The target is a flavodoxin family protein from a Pseudomonadota bacterium.

Target sequence: MKSLVIFSSQTNNTRKLAEAVAMELDAEMVPVDQAEDLAGYDRIALGFWFKGGGPDPATQEFLPKLAGKTVFFFATHGASANSSHAKNGLDKAGELAVGAVIAGSFSCPGEVSAKVQATVAEKNPKAPWLPDAPAAAGHPDANDIALLRQAIRTAFPRSHP

Starting binder: SSYVDSEEGKRLYDFLFYLVSSYFYPEDIEYMINLYEKGRYKELVEYLLDFGDYSEEDKEELENYDLSSIKRILRKIMADLSGTEFNENQ

Folding the sequences together gives this model.
Amino acid sequence: MKSLVIFSSQTNNTRKLAEAVAMELDAEMVPVDQAEDLAGYDRIALGFWFKGGGPDPATQEFLPKLAGKTVFFFATHGASANSSHAKNGLDKAGELAVGAVIAGSFSCPGEVSAKVQATVAEKNPKAPWLPDAPAAAGHPDANDIALLRQAIRTAFPRSHP
Amino acid sequence: SSYVDSEEGKRLYDFLFYLVSSYFYPEDIEYMINLYEKGRYKELVEYLLDFGDYSEEDKEELENYDLSSIKRILRKIMADLSGTEFNENQ
Repeated sequence: MKSLVIFSSQTNNTRKLAEAVAMELDAEMVPVDQAEDLAGYDRIALGFWFKGGGPDPATQEFLPKLAGKTVFFFATHGASANSSHAKNGLDKAGELAVGAVIAGSFSCPGEVSAKVQATVAEKNPKAPWLPDAPAAAGHPDANDIALLRQAIRTAFPRSHP
Repeated sequence: SSYVDSEEGKRLYDFLFYLVSSYFYPEDIEYMINLYEKGRYKELVEYLLDFGDYSEEDKEELENYDLSSIKRILRKIMADLSGTEFNENQ
């Protein structure tokens, strides 16, 4: 089985996850806007960031191309890993990947820049993500990467050594 | 006479900052900052307008402002969030 890692990232957070997945799978990495021909790949690991309780716009446009593939989703966000935001975003990606087999998923916090946090804290201290931002500092971290590698090994098992 | 420093400009700033920080997650905000830094202001405004999932009340208030005012103020907000200097005439 041949694997491809595809990612949508405007920050280093999702890219860090994509690099770990590509290393674990010994797979090529391709930005989502350059992923044109999926013939020859059986398994796709797709990394994205959340928009409005779902995948980012580029990922939303791409997801229907996954028909007939086995898919693993990974994502970063500014909320806790068990929040409704994280669950809703991954569920929405599964709904848009019509005809794909969803083998697993993973998400974790991604660090928010200190300047963004400070400016929002000053001007809108009631921002809904702001309480979770301190806990996101340093993420994705080594433990996030270890859990991600375990999740992808479970989702994309080797049939024969 | 700068619009950004006008009374309407300041009210629009507070409203748009509330929208950005309340309806968008940090990953959205970083994407918007990236558009701003690359000078892609039309796409920045379209992102705000199309991807906020606003309440009916907030949608109605947003419709009270023209696009050039929104663009100008949103650029100021992105400058503040990114810590860059703002040039209103750019």

All structures and binding outcomes here are computed predictions, not measurements.

The first variant, F17M/Y54F, leaves predicted target engagement comparable to that of the starting design. In the binder's first helix, F17 rests against target T119, V120, K123 and N124, while methionine keeps only K123. Loop position 54 has no lasting contact either way. The ring at 17 looks dispensable, but the starting design remains the incumbent.

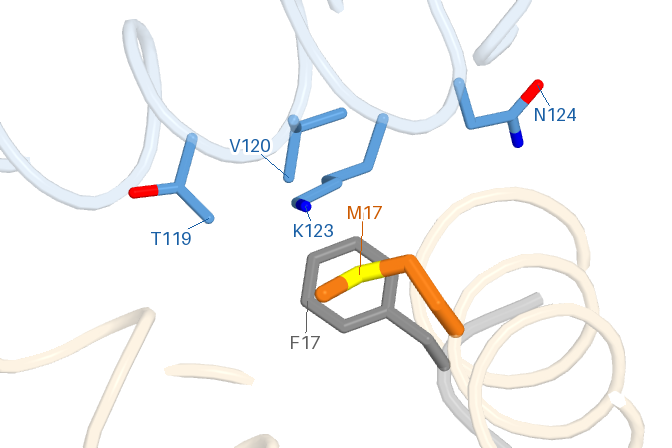
F17M beside target T119, V120, K123 and N124, with the old side chain gray, the new one orange and target residues blue. Only one of the repeated predictions is pictured each time, with dashes for its possible hydrogen bonds; a bond that most other predictions lack is treated as absent in the text.

Against the target, P26I/E27V is predicted to perform far worse than the incumbent. Both mutations sit in helix 2. Isoleucine keeps proline's contacts with target G78, V112 and W129. Valine trades target F50 for W49 and cannot make glutamate's hydrogen bond to the G78 backbone. That loss may matter, as may giving up proline's rigidity.

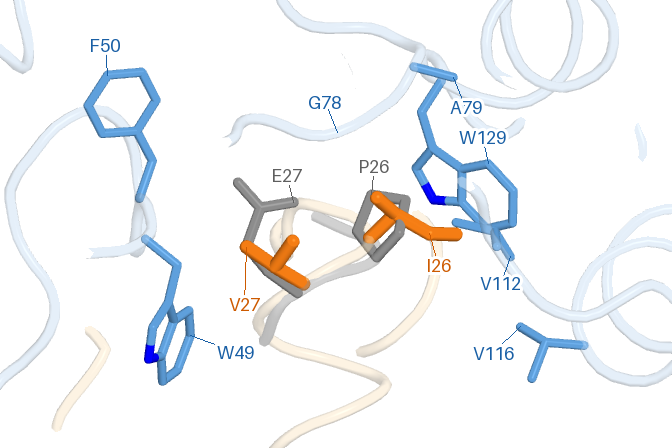
P26I/E27V among target W49, F50, G78, V112 and W129.

According to the prediction, E27W/D28I/L81E makes the binder much worse at holding the target. The variant cannot be placed reliably, so its contacts are unknown. It removes two acids from helix 2 and puts a charge in helix 5, where L81 lay against target V116 and T119. Any of these could be responsible.

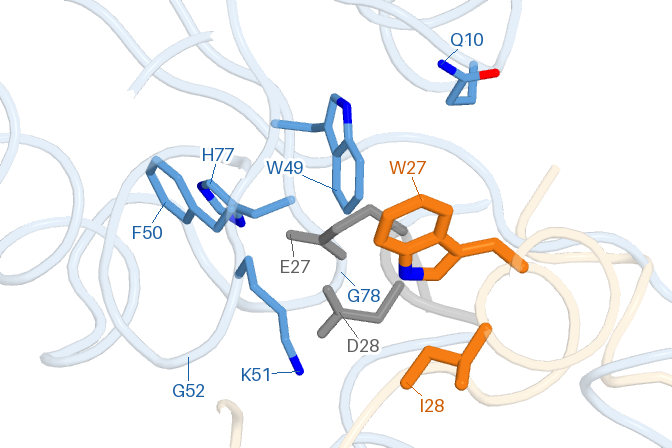
E27W and D28I, overlaid on the incumbent's pose, near target F50, K51, H77 and G78.

In this binder, S21V/P26Y reduces predicted binding. Valine adds contact with target A127 but lacks the hydroxyl that hydrogen bonds to target N124, and binder S22 loses its bond to N124 too. Tyrosine reaches target V116 and the S113 backbone while giving up G78 and W129. The new contacts apparently do not repay the losses.

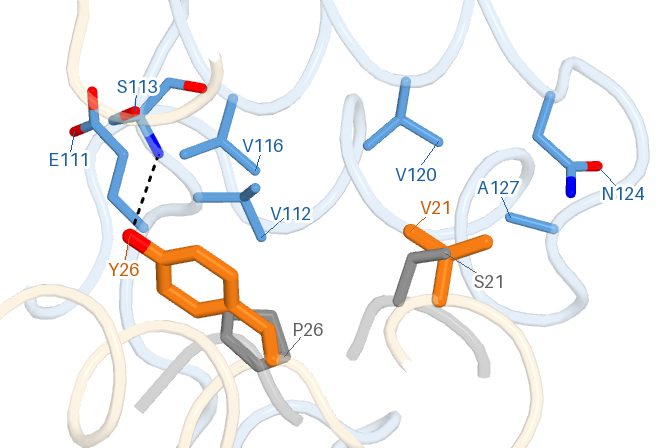
S21V/P26Y with target V112, S113, V116, V120, N124 and A127.

Once Y25G/Y31L/L49K is made, the modelled interaction is strengthened, and this variant becomes the incumbent. Glycine in the loop before helix 2 gives up target H85 and only grazes W129. L31 keeps tyrosine's contacts with target Q10 and W49, and binder position 49 has no stable partner before or after. Elsewhere, binder D28 gains a salt bridge to target K51 and binder I29 meets target V116, although P26, E27 and Y47 of the binder shed contacts. A more flexible loop may let helix 2 settle differently, but no mutation is tested alone.

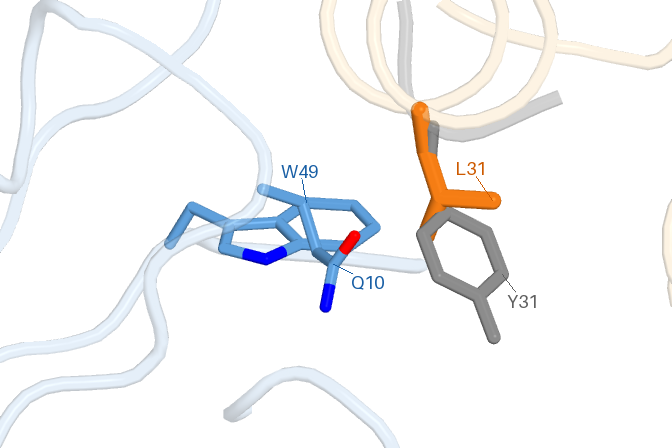
Y31L next to target Q10 and W49.

With E27D/L31Y, predicted engagement is comparable to the incumbent's, and neither mutation is kept. The shorter acid still touches target W49, and tyrosine covers target Q10 and W49 as leucine does. Binder R40 gains a salt bridge to target D33, without evident net benefit.

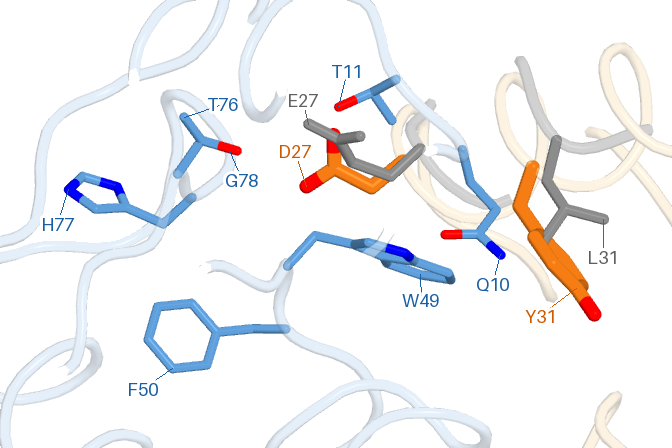
E27D/L31Y near target Q10, T11 and W49.

The F17M/L31D variant is predicted to perform far worse than the incumbent. Methionine again reaches only target K123. Aspartate keeps target W49 but loses Q10, and binder F51 loses its backbone hydrogen bond to target K51. Since F17M was tolerated earlier, suspicion falls on L31D: a short, charged side chain is costly to bury against tryptophan.

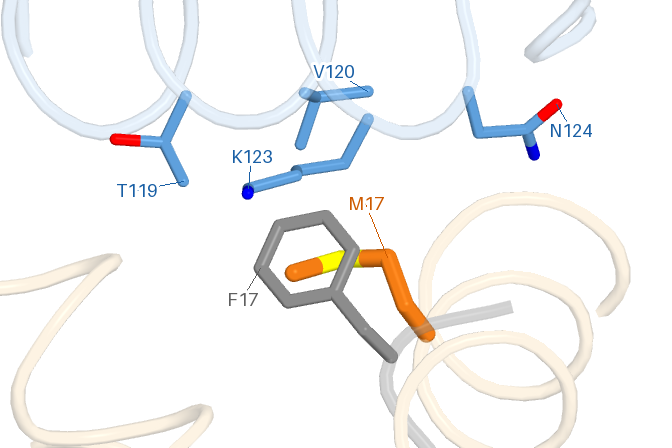
F17M alongside target T119, V120, K123 and N124.

F17M/N64G makes the binder better at holding the target, according to the prediction, and both mutations carry forward. Position 17 narrows to target K123 as before, and position 64, in helix 4, makes no steady contact with either residue in place. Binder N34 gains a hydrogen bond to target Q10, which may help, but contacts at the mutated sites do not explain the gain.

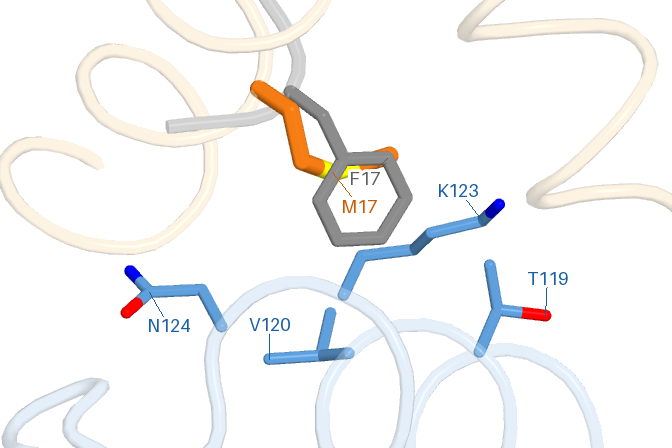
F17M facing target T119, V120, K123 and N124.

M32F/F51Y boosts predicted binding and gives the new incumbent. Position 32 has no persistent target contact before or after, while Y51 preserves phenylalanine's packing against target K51 and P57 and its backbone bond to K51. The visible gain is at binder E27, which now hydrogen bonds to the backbone of target Q10 and T11. Backbone NH groups suit a carboxylate, and the mutations may indirectly help it reach them.

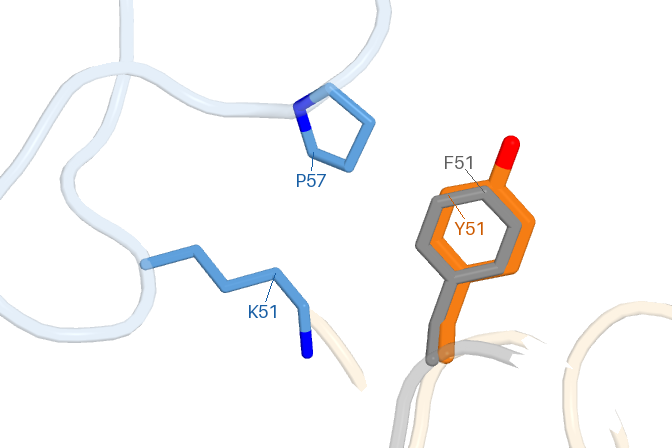
F51Y beside target K51 and P57.

Once M17I/Y51E is made, the computed interaction is undermined. Isoleucine still touches target K123. Glutamate retains the backbone bond to target K51 but no longer packs against K51 or P57, suggesting that a ring serves this spot better than a charge complementary to the lysine.

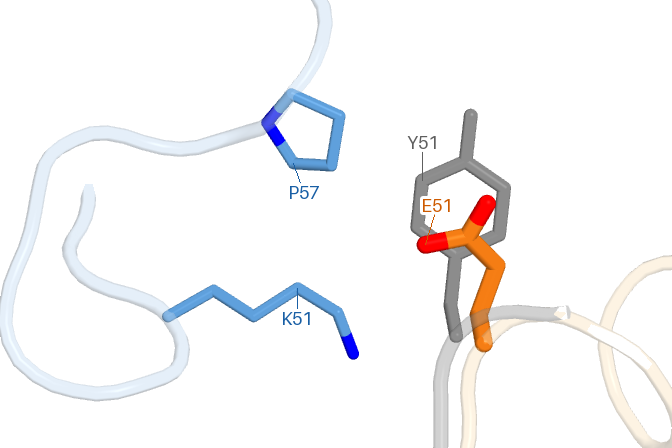
Y51E with target K51 and P57.

With S22D/E27D/L31Y, predicted engagement falls sharply relative to the incumbent. D22 keeps the bond to target N124 and adds contact with P128, while Y31 loses target Q10. D27 retains target W49 but forfeits the hydrogen bonds to Q10 and T11. E27D/L31Y was tolerated before those backbone bonds formed, so aspartate may be too short to make them, though the new charge at 22 could also contribute.

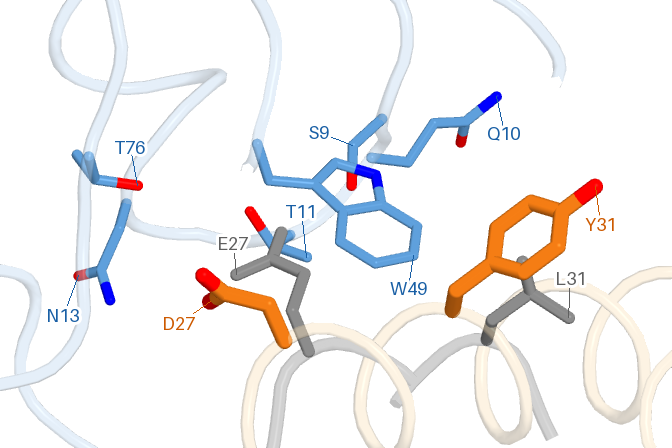
E27D and L31Y among target S9, Q10, T11, N13 and W49.

Against the target, S22T/P26E is expected to perform worse than the incumbent. Threonine preserves the bond to target N124 and also touches P128. Glutamate keeps target V112 but loses W129, and binder E27 stops packing against target Q10. Compact, nonpolar proline plausibly fits this hydrophobic patch better.

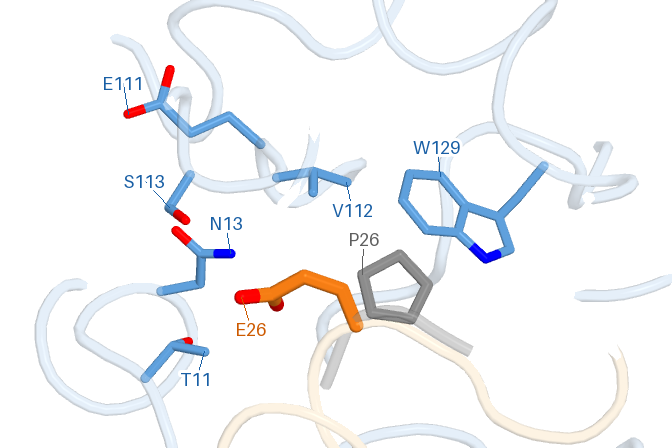
P26E near target E111, V112, S113 and W129.

By the prediction, S21A/F24Q/N34R leaves the binder far less able to hold the target. Alanine drops the hydrogen bond to target N124, and Q24 exchanges a backbone bond to target W129 for a bond to target K51. R34 loses asparagine's bonds to target Q10 and brings positive charge close to target R15. Binder E27 also loses its bonds to the target backbone, so the blame is hard to divide.

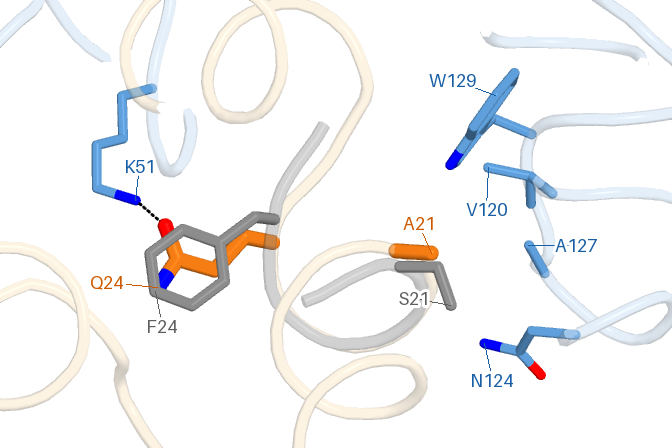
S21A and F24Q with target K51, V120, N124 and W129.

In this binder, E30T/N34Y/Y47L greatly reduces predicted binding. T30 keeps target T11 but loses Q10, and Y34 leans on Q10 without hydrogen bonding. Leucine removes Y47's faint contacts from helix 3. Binder E27 again lets go of the Q10 and T11 backbone, which points to a disrupted polar network around that target loop.

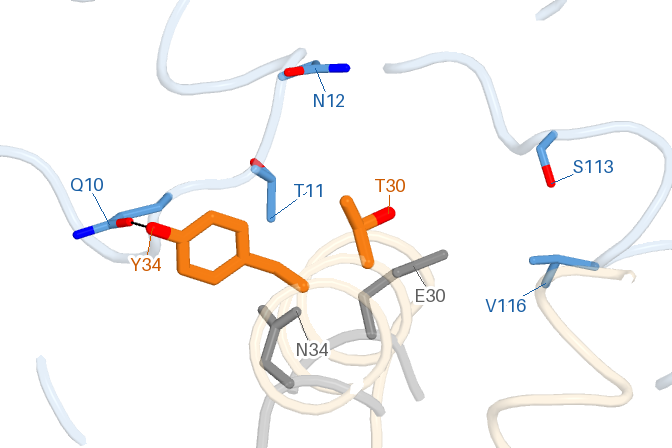
E30T and N34Y near target Q10, T11 and N12.

Once E7P/Y18R/N34S is made, the modelled interaction weakens. In helix 1, position 7 still lacks a stable contact and position 18 still only brushes target N124. Serine scarcely reaches target Q10, losing asparagine's hydrogen bonds. That is a plausible cause, although proline could also disturb the helix.

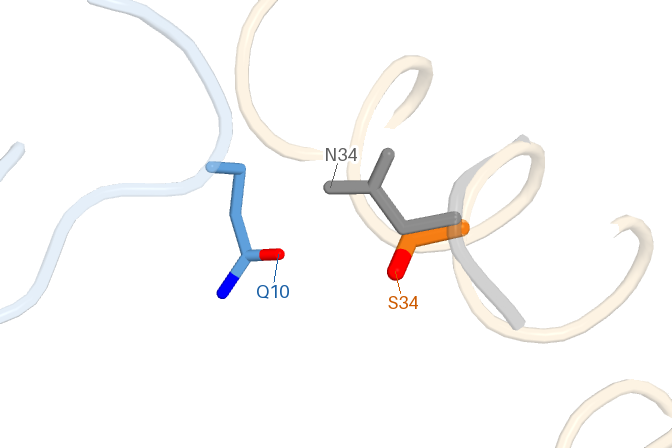
N34S beside target Q10.

The best design is therefore the incumbent established by M32F/F51Y, carrying F17M/Y25G/Y31L/M32F/L49K/F51Y/N64G in all. It is predicted to bind far better than the start, with a confidently modelled interface.

Final binder: SSYVDSEEGKRLYDFLMYLVSSYFGPEDIELFINLYEKGRYKELVEYLKDYGDYSEEDKEELEGYDLSSIKRILRKIMADLSGTEFNENQ

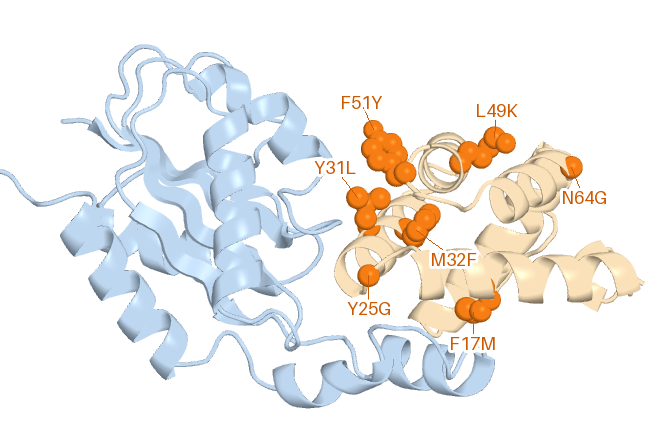
The final complex, with the target pale blue, the binder pale orange and side chains that differ from the start as orange spheres.

For this target, the predictions favor a binder whose second helix hydrogen bonds to the Q10 and T11 loop through glutamate at 27 and asparagine at 34, with E30 packed alongside. They also favor proline at 26 against target V112 and W129, an acid at 28 for target K51, a sizeable uncharged residue such as leucine at 31 against target W49, and an aromatic ring at 51 over target K51 and P57. Binder S21 and S22 supply hydrogen bonds to target N124, and the backbone at 21 and 24 holds target W129. Positions 17 and 25 need no ring.

Because the mutations came in groups, these preferences are inferences. They argue against placing acids at 26, 31 or 51, removing the hydroxyl at 21, replacing N34, or shortening E27 once it reaches the target's Q10 and T11 backbone.